User: The target is an NTP transferase domain-containing protein from Sphingomonas, possibly a single domain of it. Where does my minibinder sit on it?

Target: MRAAIILAAGASRRFGRQDKLRARLQGRPLLDHVIEHARASGARPIIVVVSRRTTLEGVRQVRAWKARDGLSVTLAAGFKALRPIDREVLIFLGDMPFAAAPPMRLKPGIDAVRPWCSGMPGHPMLVRTRAAREALTSGDRGLAGKLRTAAVRGGPASILDVDTQRILRRARYHGSRGAAPRCKEALKTGR

Starting binder: MSLLELIHRVLKRETAKFERKMQEEKRRQGVEELDKDDEPVRKLYDQHEDNFFREVGKALAAQ

Here is the predicted structure of the unmutated complex.
Amino acid sequence: MRAAIILAAGASRRFGRQDKLRARLQGRPLLDHVIEHARASGARPIIVVVSRRTTLEGVRQVRAWKARDGLSVTLAAGFKALRPIDREVLIFLGDMPFAAAPPMRLKPGIDAVRPWCSGMPGHPMLVRTRAAREALTSGDRGLAGKLRTAAVRGGPASILDVDTQRILRRARYHGSRGAAPRCKEALKTGR
Amino acid sequence: MSLLELIHRVLKRETAKFERKMQEEKRRQGVEELDKDDEPVRKLYDQHEDNFFREVGKALAAQ
Repeated sequence: MRAAIILAAGASRRFGRQDKLRARLQGRPLLDHVIEHARASGARPIIVVVSRRTTLEGVRQVRAWKARDGLSVTLAAGFKALRPIDREVLIFLGDMPFAAAPPMRLKPGIDAVRPWCSGMPGHPMLVRTRAAREALTSGDRGLAGKLRTAAVRGGPASILDVDTQRILRRARYHGSRGAAPRCKEALKTGR
Repeated sequence: MSLLELIHRVLKRETAKFERKMQEEKRRQGVEELDKDDEPVRKLYDQHEDNFFREVGKALAAQ
């Protein structure tokens, strides 16, 4: 069975400490857009990891104590809420309101799958629950570099977060100076 | 219009175009699911990526 975890703790400090739960797109909180993508994926249950509880309907909320200590703490809180039958997990980021889940499967020998676009790893990331739990006990950088990961093609939506500076830089390059870099399929781990 | 709203607007438009082309390709091949390693499908993904970033750049220049 496949669950979803949405990482919404540790608000983006790069944007001057704005609360991601309060930022809006089309009159709705960004997190609501991410929850809609998780629902559309068919994953159940949907677990939202937050630093402070808020009003959310139809999902499980889990508080990550000390989320400032890193991504591993946030992920561990989400994984603690999983049931034994939840053998695969889609991991969404709360600051990526455009990222829908493409079709992804975990083949034998592969512990994670994620989309790629423009030479960048994207989200959501599908992981094998057991492998992800083991990876989380061996470091403090979440899952980065710890899982045998396959890539699938993704569109631009898979790499867009609310930190638009990287996107602006790339868009200025494409719009004014030349052809886009080719998208490469690559085996990568991270975020 | 905020940058986030501009990006969302361009993304929504370009994704709709991409999805239409994907449906047309499904019909042409007579399949319900496309093989993402198939050359026509790869070209559609490359085109979508290029179109999106180009259109964002154009929208920024117009503002």

Expert: The binder's first helix lies against target Leu25, Gln26, Phe98 and Thr164. Its second runs past target Cys117, Ser118, the stretch from Arg153 to Leu160, and the helix bearing Ala171 and His174. Every structure and outcome here is computed, and none is measured.

User: What does changing binder Tyr45 to Trp do?

Expert: Predicted affinity rises sharply, and this mutant becomes the incumbent, the design that further edits build on. In the second helix, Tyr45 rests against target Arg153 and Gly154. Trp also reaches Gly155, so its larger ring probably covers this loop more fully.

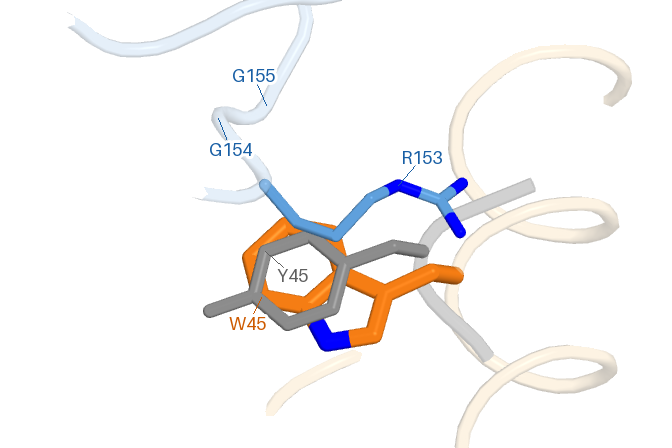
Tyr45 to Trp beside target Arg153, Gly154 and Gly155, with the old side chain gray, the new one orange and target residues blue. The close-ups each come from a single predicted structure, whose polar contacts are dashed; a bond that most other predictions lack is treated as absent in the text.

User: And Trp45 to Phe with Phe52 to Gln?

Expert: The pair is expected to reduce affinity greatly, so the incumbent stays. The mutant cannot be placed reliably on the target. Shrinking the ring at 45 could hurt, as could putting a polar amide where Phe52 meets target Pro156 and Leu160.

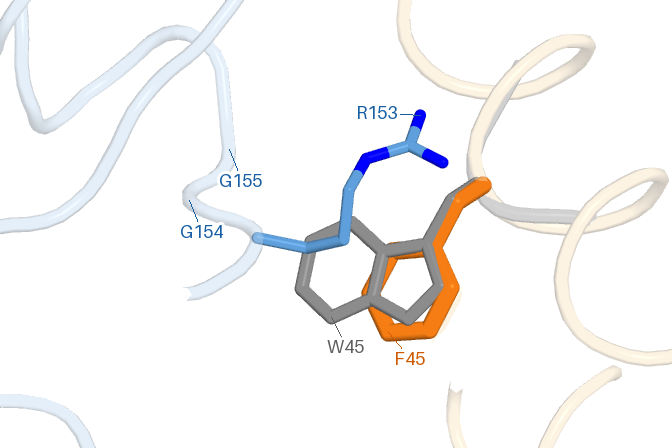
Trp45 to Phe, overlaid on the earlier pose, near target Arg153, Gly154 and Gly155.

User: What about Arg42, Asp50 and Phe52 all to Lys?

Expert: This is predicted to destabilize the complex severely and is dropped. No dependable binding arrangement emerges. In the incumbent, Arg42 grazes target Arg153, Asp50 hydrogen-bonds to target His174, and Phe52 covers a nonpolar patch. Lysine cannot accept a hydrogen bond as aspartate can, and its charge may be costly on that patch.

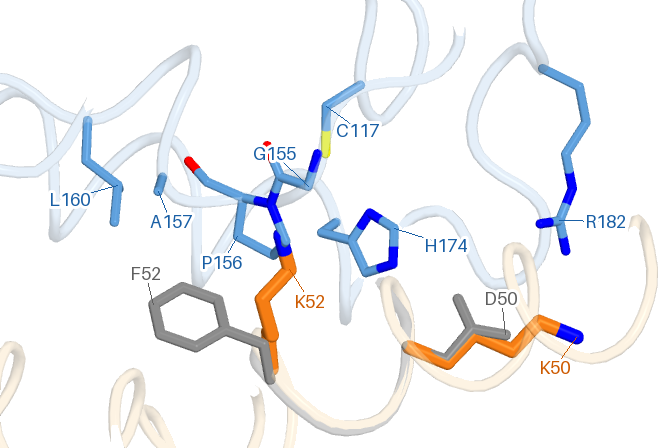
Phe52 to Lys and Asp50 to Lys, overlaid on the earlier pose, near target Pro156, Leu160 and His174.

User: Leu4 to Tyr with Phe53 to Leu?

Expert: Predicted affinity falls steeply, and neither edit is kept. Leu4, in the first helix, touches target Phe98 and Val162, while Phe53 lies against target Pro156, Arg170, Ala171 and His174. Tyrosine may crowd one spot and leucine underfill the other, but the mutant's placement is too uncertain to tell.

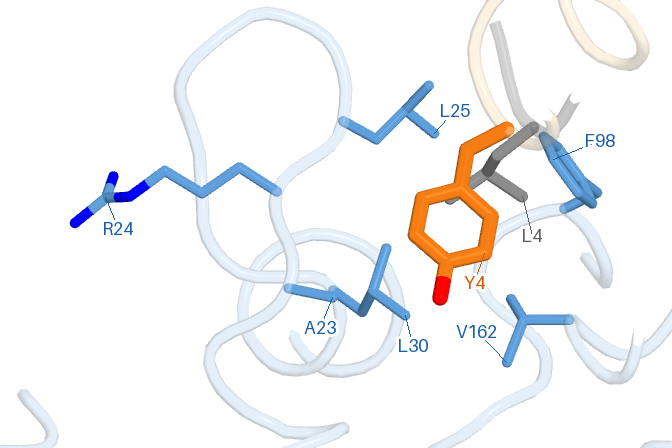
Leu4 to Tyr among target Leu25, Leu30, Phe98 and Val162.

User: How about Glu5 to Asp and Arg42 to Ser?

Expert: Together they are expected to enhance affinity, and both enter the incumbent. Asp5 keeps the hydrogen bond to the backbone of target Gln26. Where Arg42 only brushes target Arg153, Ser42 bonds to it through its own backbone. Removing a positive charge near that arginine may help, though the edits are not separated here.

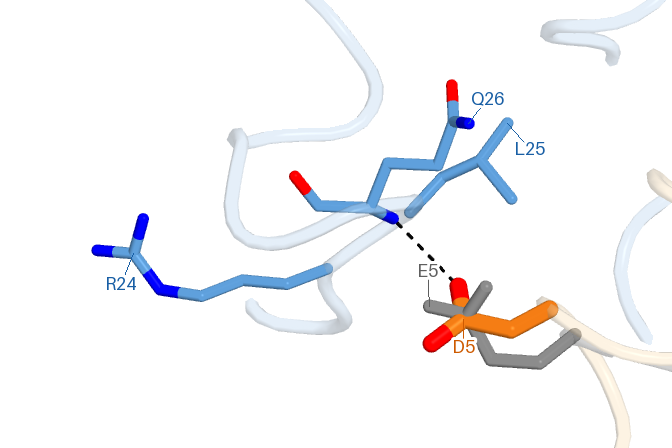
Glu5 to Asp beside target Arg24, Leu25 and Gln26.

User: Leu11 to Met with Leu60 to Gly?

Expert: These are predicted to be harmless but bring no gain, so the incumbent stands. Met11 keeps target Phe98 and loses Ala157, while Gly60 gives up most of the contact with target Leu168. Binder Leu4 moves from target Phe98 to Thr164, and binder Glu49 picks up target Pro156, which may compensate.

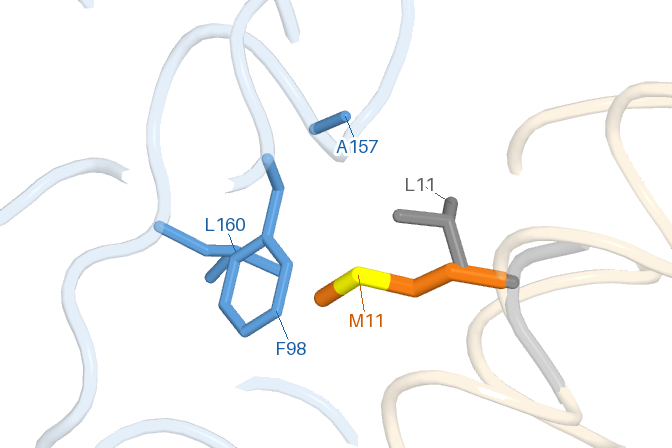
Leu11 to Met near target Phe98, Ala157 and Leu160.

User: What happens with Glu49 to Gln and Phe52 to Leu?

Expert: They are predicted to be very harmful and are discarded. Glu49 touches target Cys117, hydrogen-bonds to the backbone and side chain of Ser118, and forms a salt bridge with Arg153. Glutamine lacks the charge for that bridge, and leucine offers less surface than Phe52. Either could matter, since the mutant has no trustworthy pose to inspect.

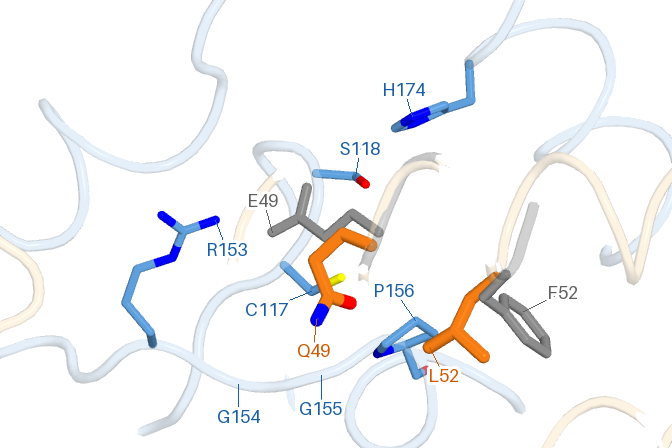
Glu49 to Gln and Phe52 to Leu, overlaid on the earlier pose, near target Ser118, Arg153 and Pro156.

User: And Phe53 to Trp alone?

Expert: It is predicted to stabilize the complex and is carried forward. Trp keeps target Arg170, Ala171 and His174, trades Pro156 for Ile159, and adds a hydrogen bond to Ser118. A broad ring with an NH donor seems to suit this partly polar spot, even though binder Asp50 loses its bond to target His174.

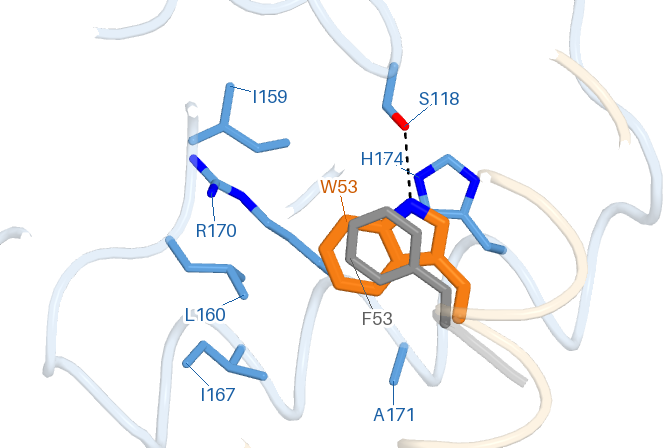
Phe53 to Trp among target Ser118, Ile159, Arg170, Ala171 and His174.

User: Leu3 to Glu, Leu44 to Ile and His48 to Tyr?

Expert: Predicted affinity rises, making this mutant the incumbent. Glu3 still rests on target Thr164 and now hydrogen-bonds to it. Tyr48 extends the contact with target Pro156 to Gly155, and binder Asp50 regains target His174. Neither residue at 44 touches the target steadily, so the other edits are likelier contributors, though none is isolated.

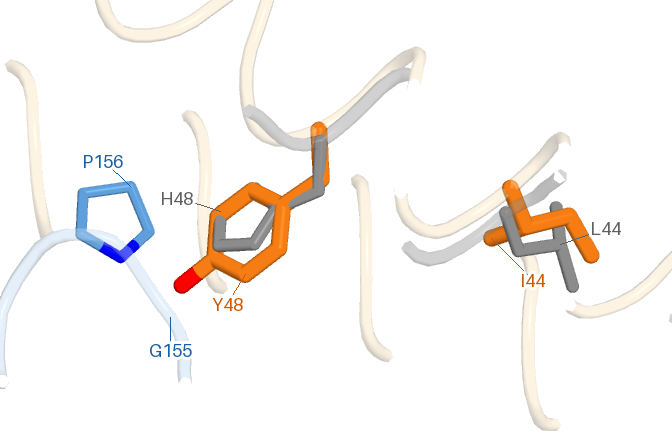
His48 to Tyr and Leu44 to Ile, with target Gly155 and Pro156.

User: What does Trp53 to Thr do?

Expert: It is expected to reduce affinity, so Trp stays. Threonine reaches target Ala171 and His174 but loses Ile159, Leu160, Arg170 and the bond to Ser118. It is apparently too small, despite new contacts from binder Ser42 and Asp50.

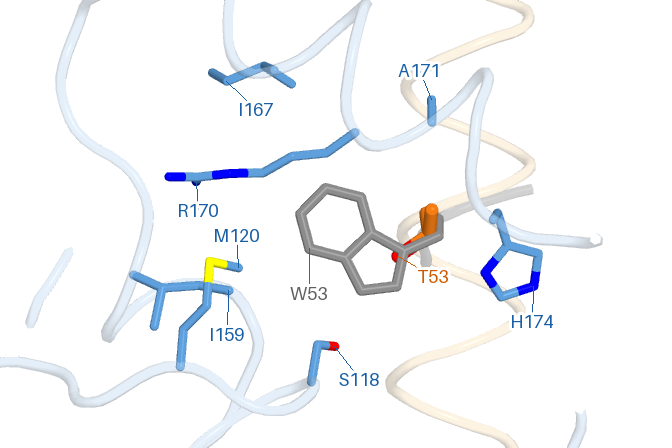
Trp53 to Thr near target Ser118, Ile159, Ala171 and His174.

User: Ser42 to Gly, Glu49 to Asp and Leu60 to Val?

Expert: The set is predicted to be harmful and is not adopted. Asp49 keeps a bond to target Ser118 but loses that residue's backbone, Cys117 and the Arg153 salt bridge, suggesting that reach matters as well as charge. Val60 holds target Leu168 but loses Ile167, and position 42 skims Arg153 either way. Packing shifts elsewhere too, so the cost may be shared.

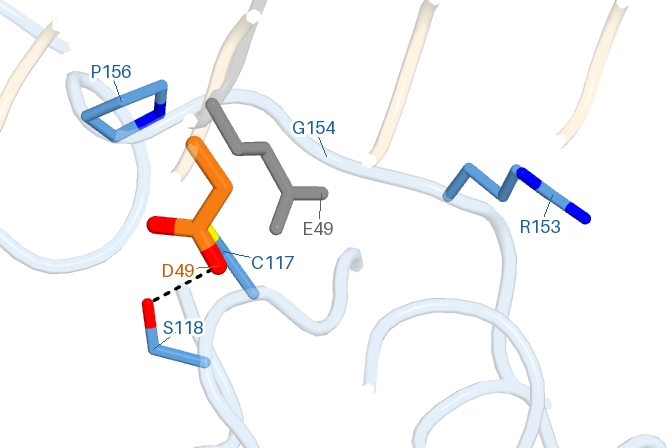
Glu49 to Asp beside target Cys117, Ser118 and Arg153.

User: What about Asp5 to Glu?

Expert: Predicted affinity is essentially unchanged, and Asp remains. Both acids bond to the backbone of target Gln26. Glu adds packing there, while binder His8 loses its bond to that residue. This hints that the earlier paired gain owes more to Arg42 to Ser, although the surrounding design now differs.

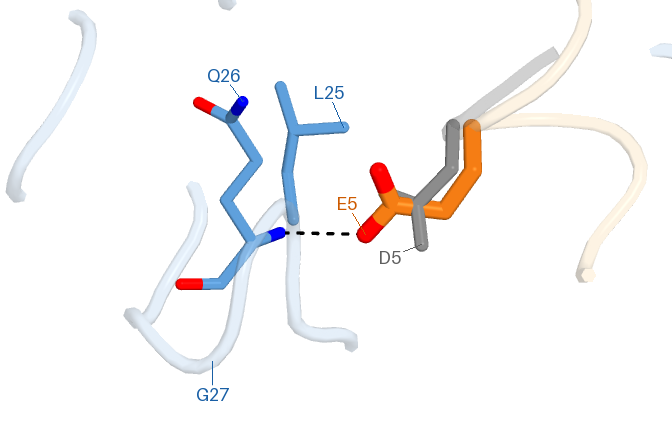
Asp5 to Glu beside target Leu25, Gln26 and Gly27.

User: And Phe52 to Trp?

Expert: It is predicted to be harmless, with no advantage, so the incumbent keeps Phe. Either ring covers target Pro156 and Leu160, and the extra bulk finds no new partner. Nearby, binder Trp53 gains packing against target Ser118, while binder Asp50 loses its bond to target His174.

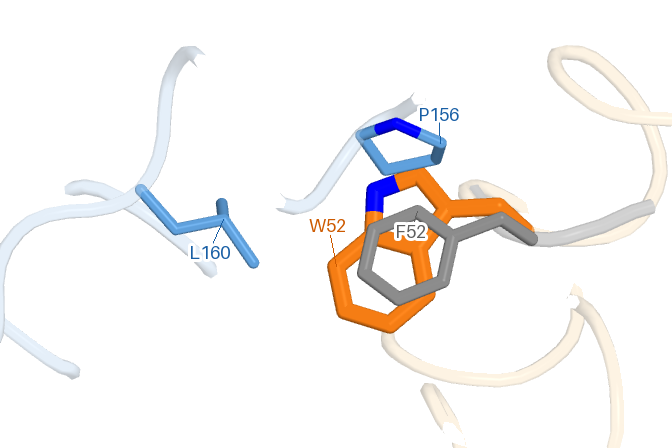
Phe52 to Trp against target Pro156 and Leu160.

User: His8 to Trp with Glu49 to His?

Expert: Predicted affinity falls, and the incumbent holds. Trp8 still lies against target Leu25, Gln26 and Phe98 but lacks the hydrogen bond to Gln26. His49 exchanges the bonds to target Ser118 and Arg153 for Pro156 and the Gly154 backbone. Binder Asp46 also loses its salt bridge to Arg153, and new hydrogen bonds to that arginine seem not to make up the loss.

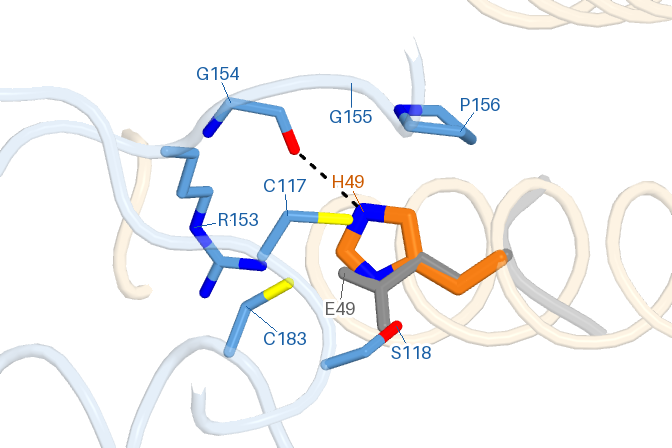
Glu49 to His near target Ser118, Arg153, Gly154 and Pro156.

User: Leu4 to Ile, Ile7 to Thr and Leu11 to Phe?

Expert: These are predicted to destabilize the complex greatly and are left behind. The original residues form the first helix's nonpolar face, against target Phe98, Ala157, Val162, Thr164 and Ile167. Changes in branching, polarity and bulk may spoil that fit, but the mutant has no reliable placement to show how.

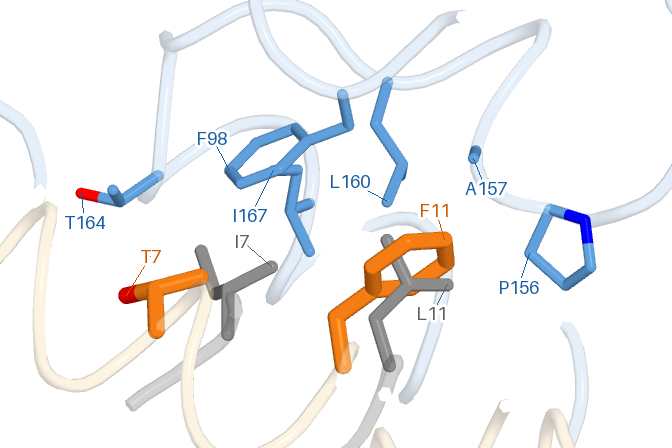
Leu11 to Phe and Ile7 to Thr, overlaid on the earlier pose, near target Phe98, Ala157 and Thr164.

User: Glu3 to Leu, Leu4 to Asn and Tyr48 to Leu?

Expert: They are expected to reduce affinity sharply, and none is kept. The binder shifts: position 3 leaves target Thr164 for Gln165 and Arg169, and position 4 leaves Val162 and Thr164 for Arg24, Leu25 and Gln165. Leu48 retains only target Pro156. A polar asparagine on the nonpolar face may drive the move, though the other edits could contribute.

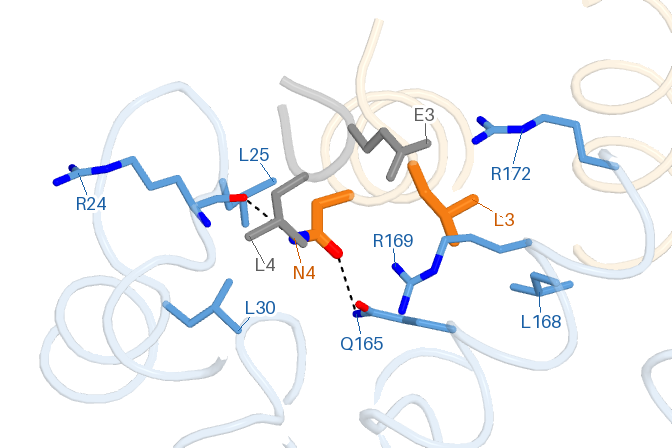
Leu4 to Asn and Glu3 to Leu near target Arg24, Leu25, Gln165 and Arg169.

User: What does Val56 to Phe do?

Expert: It is predicted to be harmful, so Val stays. The ring keeps target Ile167 and adds Ala171, but binder Leu4 and Ile7 lose target Thr164, and binder Asp50 loses its bond to target His174. Extra bulk on the second helix may pry other parts of the interface away.

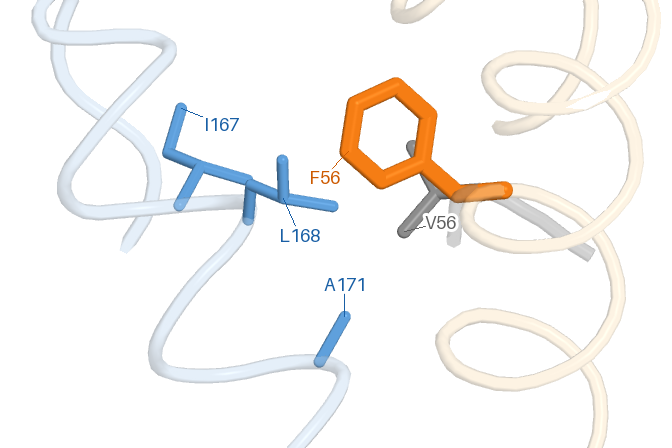
Val56 to Phe beside target Ile167, Leu168 and Ala171.

User: Which design is best overall?

Expert: The incumbent, which carries Leu3 to Glu, Glu5 to Asp, Arg42 to Ser, Leu44 to Ile, Tyr45 to Trp, His48 to Tyr and Phe53 to Trp. Its predicted affinity is far above that of the start, and its interface is modelled with confidence.

Final binder: MSELDLIHRVLKRETAKFERKMQEEKRRQGVEELDKDDEPVSKIWDQYEDNFWREVGKALAAQ

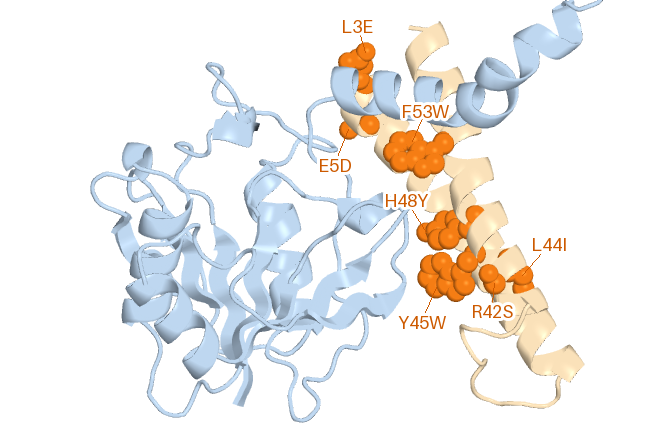
The final complex, with the target pale blue, the binder pale orange and side chains that differ from the start as orange spheres.

User: So what does this target want from a binder?

Expert: The predictions favor aromatic rings along the second helix. The clearest cases, each supported by a lone edit, are Trp45 on target Arg153 and Gly154, and Trp53 between target Ser118 and the helix bearing His174. Phe or Trp serves at 52, over target Pro156 and Leu160, while Tyr48 has support only in combination.

They also favor binder Asp46 and Glu49 facing target Arg153, with glutamate long enough to engage Ser118 as well. On the first helix, nonpolar Leu4, Ile7 and Leu11 are flanked by hydrogen bonds from Glu3, His8 and either acid at 5.

Avoid a small residue like Thr at 53 or a bulky one like Phe at 56. Replacing Glu49 or Leu4, or removing the ring at 52, also accompanies lower predicted affinity, though always alongside other edits.